# A nanobody against 7,8-dihydroneopterin aldolase

The target was a Bacteroidota 7,8-dihydroneopterin aldolase, an enzyme of folate synthesis. All structures and binding changes were computed, and none was confirmed by measurement.

Target sequence: MNKISIEGMVFYANHGFYEEENKIGGKFSVDLEFETRFESEASEKDNIDGTVNYEQVYAIVEGEMKITSKLLEHLAQRIIERMYKTFNNISNIRLKVSKLNPPLGGEVKAVSIILEK

Starting nanobody: DVQLVESGGGLVNPGGSLRLSCAASGRTISTLDMGWFRQAPGKEREFVVAIMRRGFTVDAVSLEGRFTISRDNAKNTVYLQINSLRPEDTAVYYCASARGGLFSLDKDYSDFDYWGQGTLVTVSS

Predicted starting complex, target first:
Amino acid sequence: MNKISIEGMVFYANHGFYEEENKIGGKFSVDLEFETRFESEASEKDNIDGTVNYEQVYAIVEGEMKITSKLLEHLAQRIIERMYKTFNNISNIRLKVSKLNPPLGGEVKAVSIILEK
Amino acid sequence: DVQLVESGGGLVNPGGSLRLSCAASGRTISTLDMGWFRQAPGKEREFVVAIMRRGFTVDAVSLEGRFTISRDNAKNTVYLQINSLRPEDTAVYYCASARGGLFSLDKDYSDFDYWGQGTLVTVSS
């Protein structure tokens, strides 16, 4: 069983509860951690079931990040659901979606939602 | 074709730090996925960390975040920062690249096309 962390996928997107956030947008970072069962097949490359391709992971995250959400929790849920729909040999996903440098009146590095399923 | 040359290995004390370098030629590293692997005596080669061409990283969680990859596109070089060194980290460290932009999380890491010759890191006891 492999435990893999994918960190620092950066996007510019318009997520947020407030209307101004939806117009101006912001910088977001997505981090994923999950378990995958490695099953090596002896002779054929196309029979490795459950193999996770990192470009597919990025494409899933990128695709969901393009769909504006008012609640980051819903964005996080969509990403996790798409991951499970795409990969049948993964488990225990921990997803962190962060809005970087949020406008909170002080210096704050990030505000994040963490979802585990 | 891509040529990779590692450097910076040597003898270090436990708890110390070391930075390895991997100079690439033949292609610009911003167009490649770059990774670090290691092989301890009597062990299979294992994945350490990679940086994808888009800039995000992939880590083996079992290494507890002690290994950090970075890159300098101007020097066409990737780095491996190794912190809190332990005797178990004694290994030959290899730089590798994948030109196709795809690789899997399987244990074979078969998508890595080009490999350096390796640099030895020895952590004294």

Numbering is sequential along each chain, with no antibody scheme, and all mutations are in the binder.

The starting design lay along a target strand, with binder T57, D59 and V61 making backbone hydrogen bonds to target E7, S5 and K3. Binder F56 rested against target I6, G8, M9 and Y58, while binder V58, F103 and L105 gathered around Y54 on a target helix. Binder R54 formed a salt bridge with target E55.

## CDR2 and CDR3 around target Y54

The first mutant combined V58I in CDR2 with L102M in CDR3, and the predicted result was a gain over the starting design. Residue 58 kept target Y54 but lost target I6. Methionine reached target Y54, whereas leucine had only grazed target N53 and E55. Better burial of the tyrosine may have helped, though neither mutation was isolated. Both were carried forward.

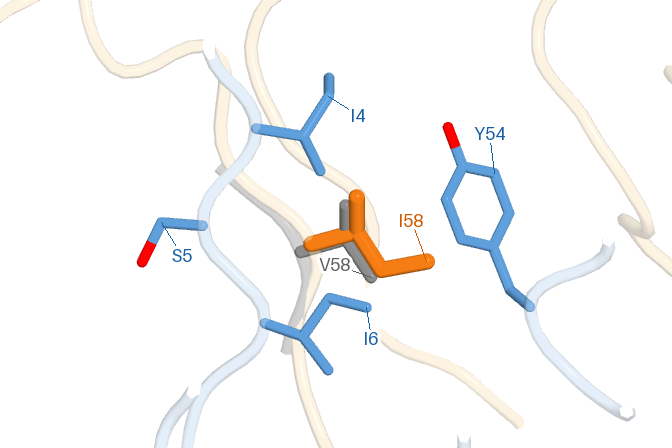
V58I beside target I4, S5, I6 and Y54, with the old side chain gray, the new one orange and target residues blue. The close-ups each come from a single predicted structure, whose polar contacts are dashed; the text follows the consensus of the predictions, so the two can differ.

With R53K and I58T in CDR2, the modelled interaction suffered badly, and no reliable pose emerged. Binder R53 had lacked a steady contact, so a smaller, polar threonine beside target Y54 seemed the likelier cause.

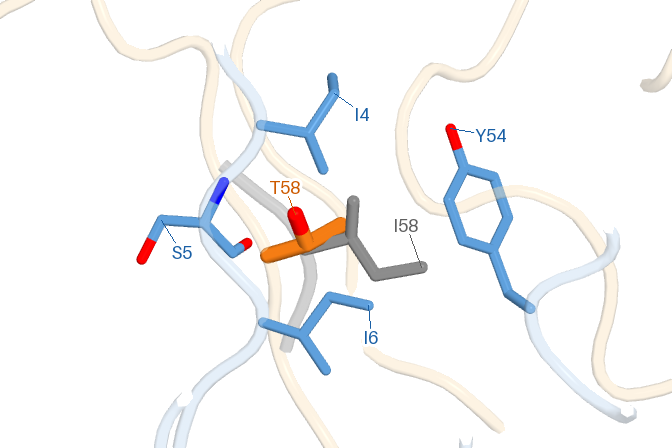
I58T laid onto the earlier pose, beside target I4, S5, I6 and Y54.

The binder with M102S and L105A in CDR3 was predicted to fall far below the best design so far. It could not be placed with confidence. Both original side chains had touched target Y54, and the leucine also target F38, so shortening them probably removed useful hydrophobic surface.

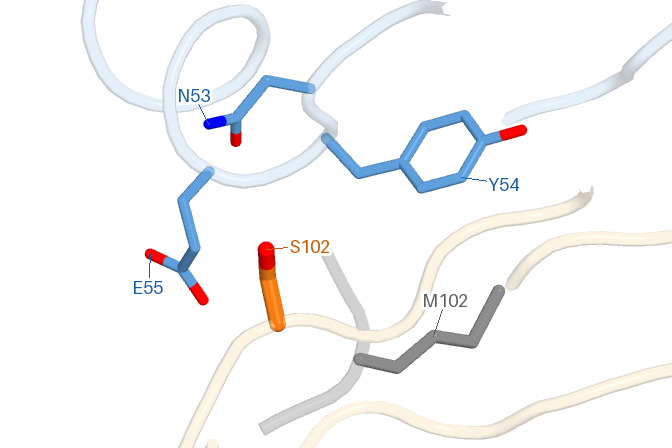
M102S laid onto the earlier pose, near target N53, Y54 and E55.

For I58V with the CDR3 mutation K107G, the model gave severely impaired binding and no dependable pose. Valine had reached target Y54 in the starting design, and binder K107 had no steady partner, so the contacts explained little. Glycine may have loosened the loop.

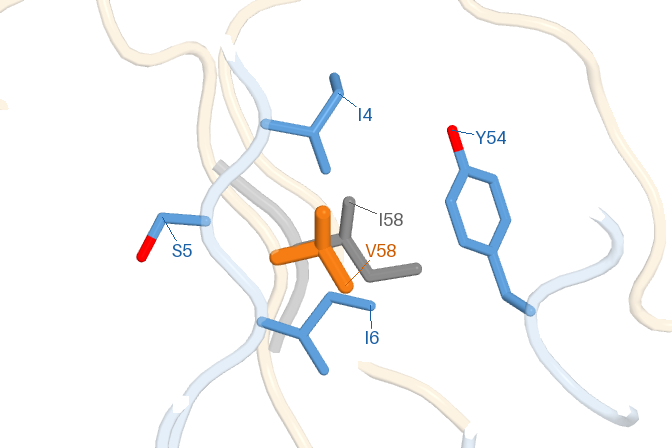
I58V laid onto the earlier pose, beside target I4, S5, I6 and Y54.

## Target E7 and E55

D33H in CDR1 and D59K in CDR2 brought a predicted gain over the best design so far. The aspartates had sat near target E55 and E7, respectively. Histidine now hydrogen-bonded to E55, and lysine formed a salt bridge with E7 while keeping the backbone bond to target S5. Binder R53 also gained a salt bridge to target E55, and binder S104 a hydrogen bond to the target V52 backbone. Replacing repulsion with attraction plausibly explained the joint gain, and both mutations were kept.

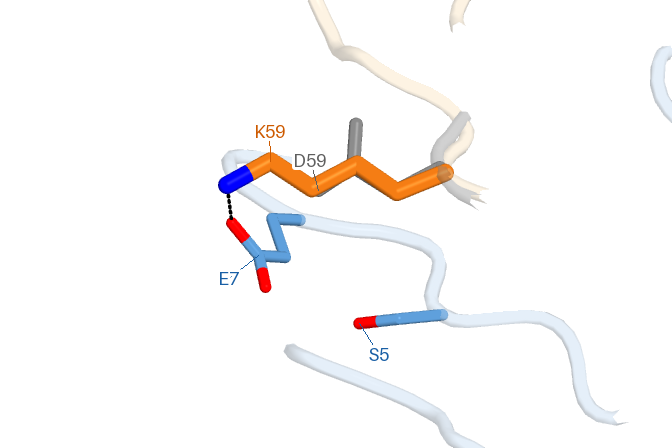
D59K beside target S5 and E7.

## The far end of CDR3

The computed interaction suffered greatly with D106V and K107L. Residue 106 made only glancing contacts before and after, while residue 107 moved from target S40 to Y54. Binder L105 gained contacts, but hydrogen bonds from binder H33, F103 and S104 disappeared. Two new hydrophobic side chains may have drawn the loop into a poorer arrangement.

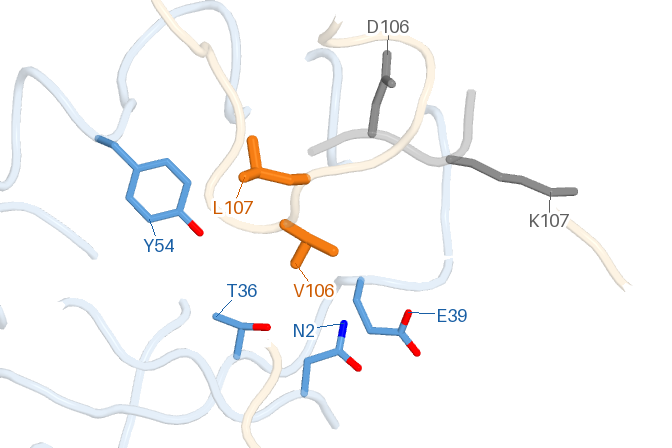
D106V and K107L near target N2, T36, E39 and Y54, with the old binder laid onto the new pose.

The Y109R mutant was predicted to outbind the best design so far and was carried forward. Tyrosine had leaned on target F38, whereas arginine only brushed target D46, N47 and T51. The pose shifted: binder G101 and F103 made backbone bonds to target Y54 and V52, replacing those from binder F103 and S104. Binder M102 reached target T51, and binder R54 lost its salt bridge. The gain may have come from this new pairing or from positive charge near an acidic patch.

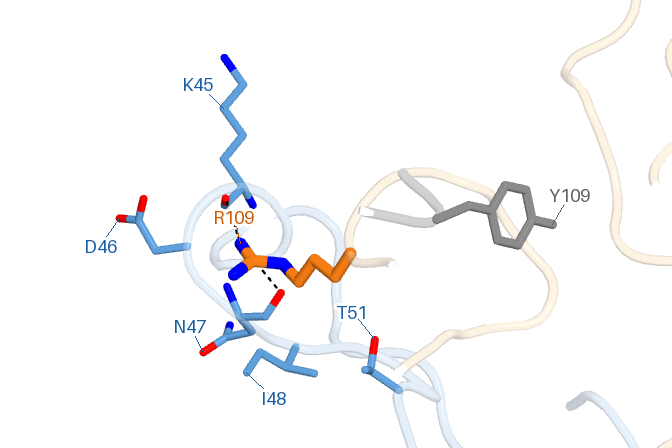
Y109R near target D46, N47 and T51, with the old binder laid onto the new pose.

## The target helix and the loop before it

For F56Y in CDR2, the model gave essentially unaltered binding, so phenylalanine stayed. The ring kept target I6, M9 and Y58, lost G8 and added a hydrogen bond to the target Y54 backbone. Binder R109 also gained a salt bridge with target D49. The cost of burying a hydroxyl may have offset these additions.

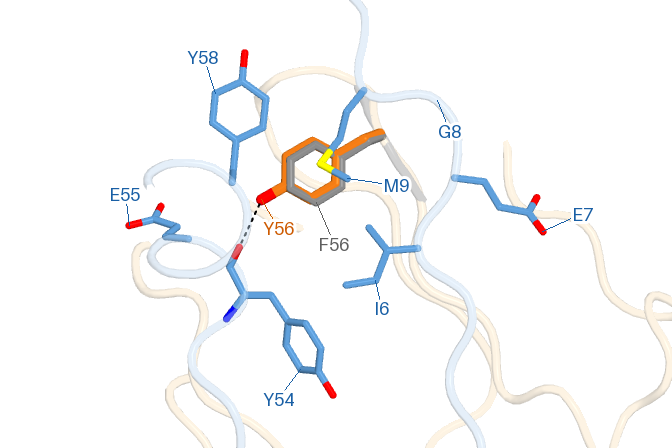
F56Y among target I6, G8, M9, Y54 and Y58.

R109S produced a predicted loss relative to the best design so far. Serine gave up the light contacts around target D46, although binder R54 regained its salt bridge. This suggested that arginine's reach or charge mattered even without tight packing.

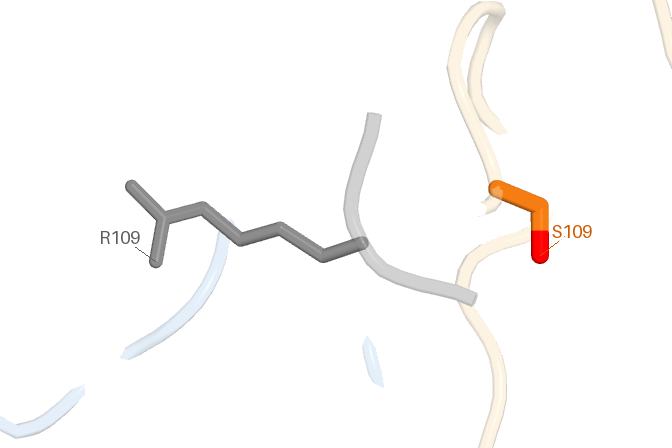
R109S, with the old binder laid onto the new pose and no target residue close enough to draw.

The modelled interaction suffered with G101N in CDR3. Asparagine merely grazed target E55, and the backbone bonds from binder residues 101 and 103 to target Y54 and V52 were lost. That pairing probably depended on glycine's small size or backbone freedom.

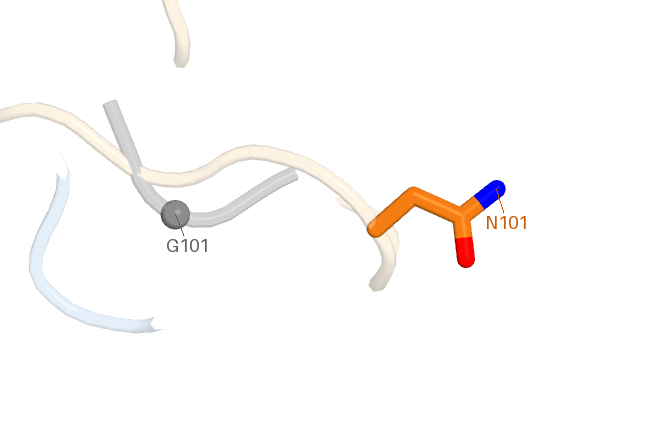
G101N, with the old binder laid onto the new pose and no target residue near enough to show.

The binder with M102L and R109H was expected to underperform the best design so far. Leucine kept target N53 but lost T51, and histidine found no steady partner. As with R109S, removing arginine could have accounted for the loss.

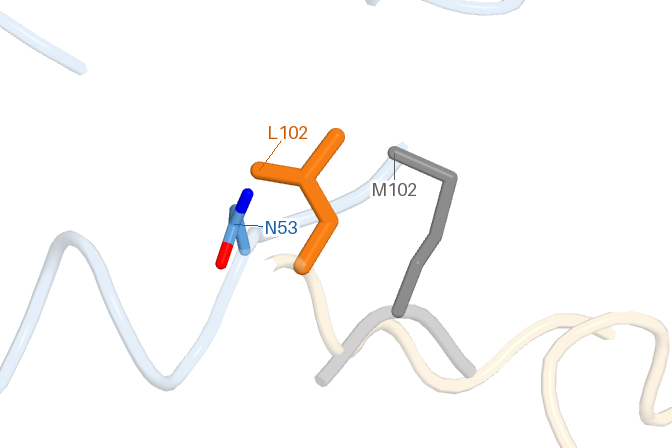
M102L beside target N53, with the old binder laid onto the new pose.

For M102I and L105P, the model returned strongly impaired binding. Residue 102 again lost target T51, and residue 105 left target N2 and I4 for Y54. Proline and a beta-branched isoleucine both restrict the backbone, so either could have distorted CDR3.

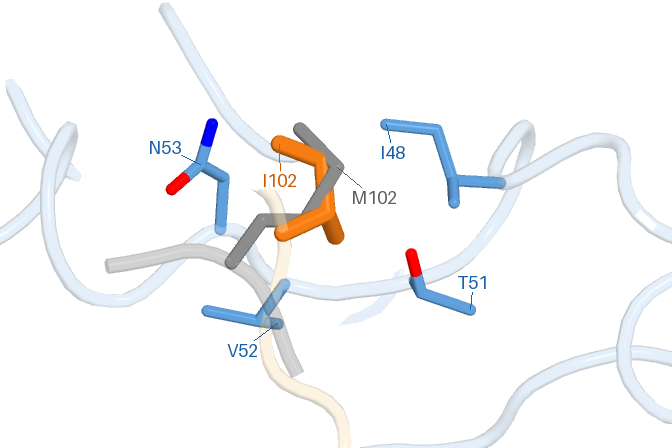
M102I near target I48, T51, V52 and N53.

## The paired strand

T57P with I58L in CDR2 gave a large predicted loss and no trustworthy pose. Proline lacks an amide hydrogen and probably disrupted the backbone pairing of binder T57 with target E7. Leucine may also have fitted target Y54 less well.

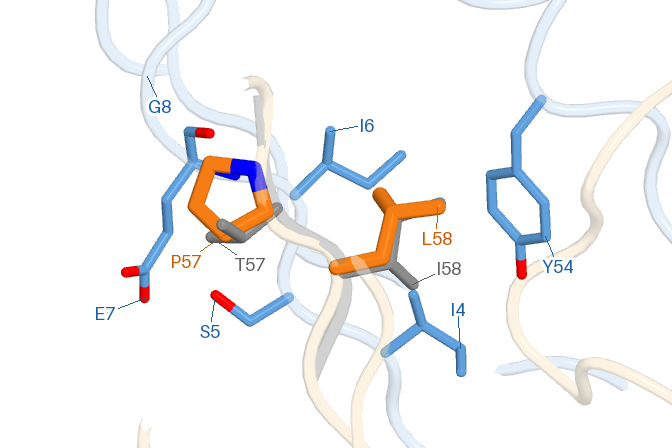
T57P and I58L laid onto the earlier pose, near target S5, I6, E7 and Y54.

The computed interaction was largely unaffected by K59L, and lysine stayed. Leucine lost the salt bridge but lay against target S5 and E7 and kept the backbone bond, while binder R109 paired with target D49. Avoiding a negative charge here therefore seemed more important than supplying a positive one.

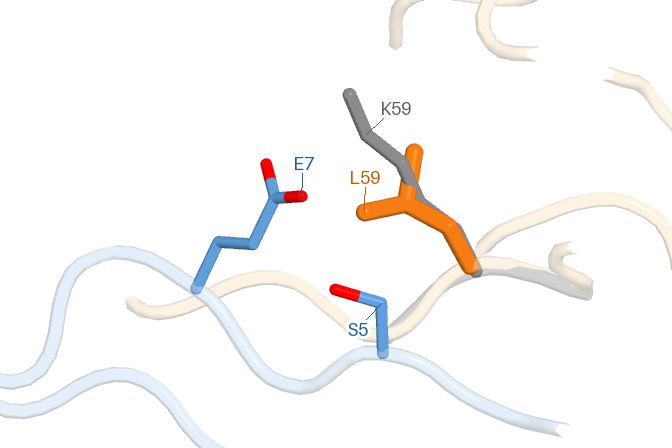
K59L beside target S5 and E7.

## Contacts from target T51 to Y58

The binder with M102L alone was predicted to roughly match the best design so far, and methionine was retained. Both side chains touched target T51 and N53, and binder R109 gained a salt bridge with target D49. This pointed to R109H in the earlier paired loss.

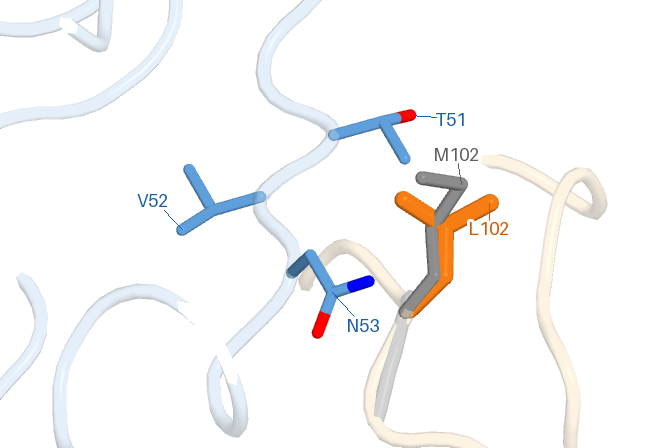
M102L beside target T51, V52 and N53.

For R99L and S104N in CDR3, the model indicated much weaker binding. Residue 99 lost its faint contact with target E55, while residue 104 stayed on target T51. Binder G101 lost its backbone bond and binder M102 left T51, suggesting that one or both mutations had displaced the loop.

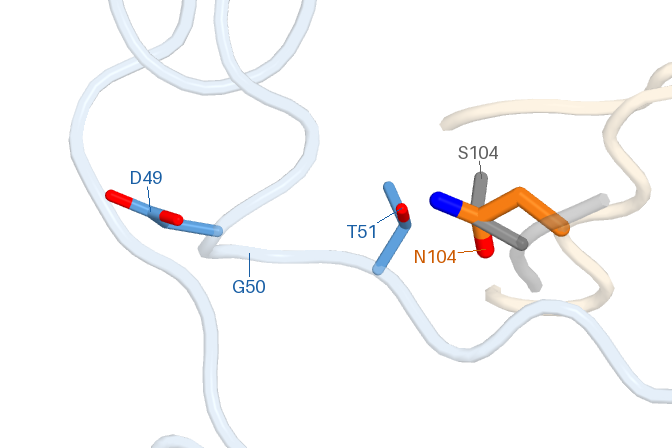
S104N near target D49, G50 and T51.

I58T with G101T brought a large predicted loss, without a credible pose. Both original residues had engaged target Y54, through side chain and backbone respectively. Each position had figured in earlier losses, so both may have contributed.

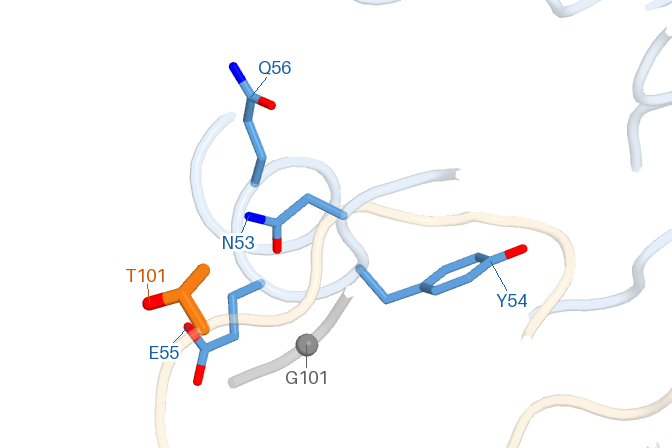
G101T laid onto the earlier pose, near target N53, Y54, E55 and Q56.

The modelled interaction suffered with F56Y and R109N. Tyrosine again bonded to the target Y54 backbone, while asparagine lost arginine's contacts around target D46. Since F56Y alone had been about neutral, R109N was the likelier cause.

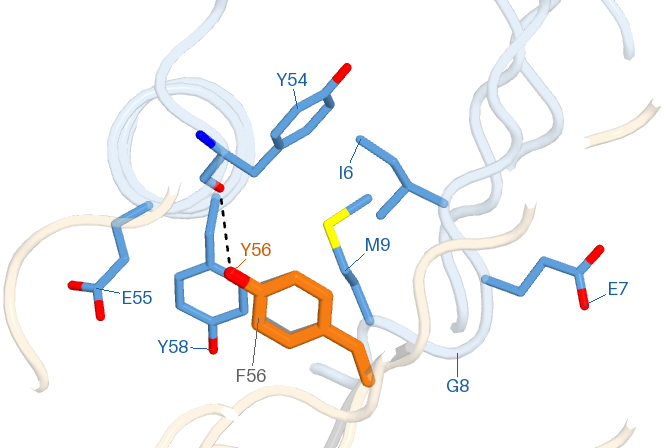
F56Y among target I6, G8, M9, Y54 and Y58.

## The whole interface

The best design overall carried D33H, V58I, D59K, L102M and Y109R. It was predicted to bind far better than the start, with a confidently modelled interface.

Final nanobody: DVQLVESGGGLVNPGGSLRLSCAASGRTISTLHMGWFRQAPGKEREFVVAIMRRGFTIKAVSLEGRFTISRDNAKNTVYLQINSLRPEDTAVYYCASARGGMFSLDKDRSDFDYWGQGTLVTVSS

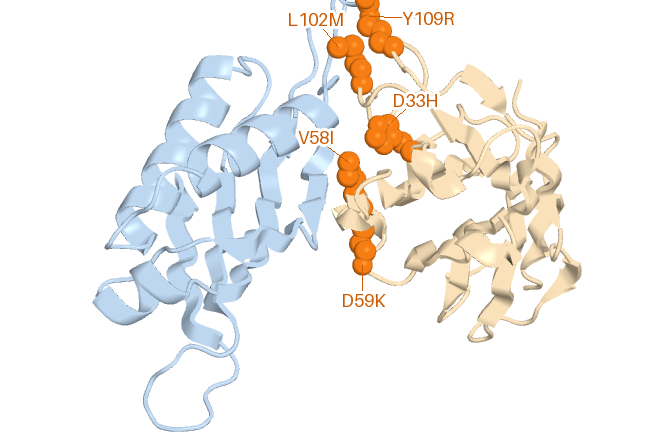
The final complex, with the target pale blue, the binder pale orange and side chains that differ from the start as orange spheres.

The predictions favored two stretches of backbone pairing: binder 57, 59 and 61 along the target strand, and binder G101 and F103 against target Y54 and V52. Around these, they favored an aromatic ring at binder 56, isoleucine at 58, methionine or leucine at 102, and leucine at 105, although 58 and 105 were only changed alongside other positions.

Near the target's acidic residues, the preferred binder had histidine at 33, arginine at 53 and 109, and lysine or leucine at 59. The predictions argued against aspartates facing target E7 and E55, and against replacing binder G101 or R109. On the weaker evidence of paired mutations, they also disfavored proline at binder 57 or 105, threonine at 58, small side chains at 102 and 105, and hydrophobic ones at 106 and 107.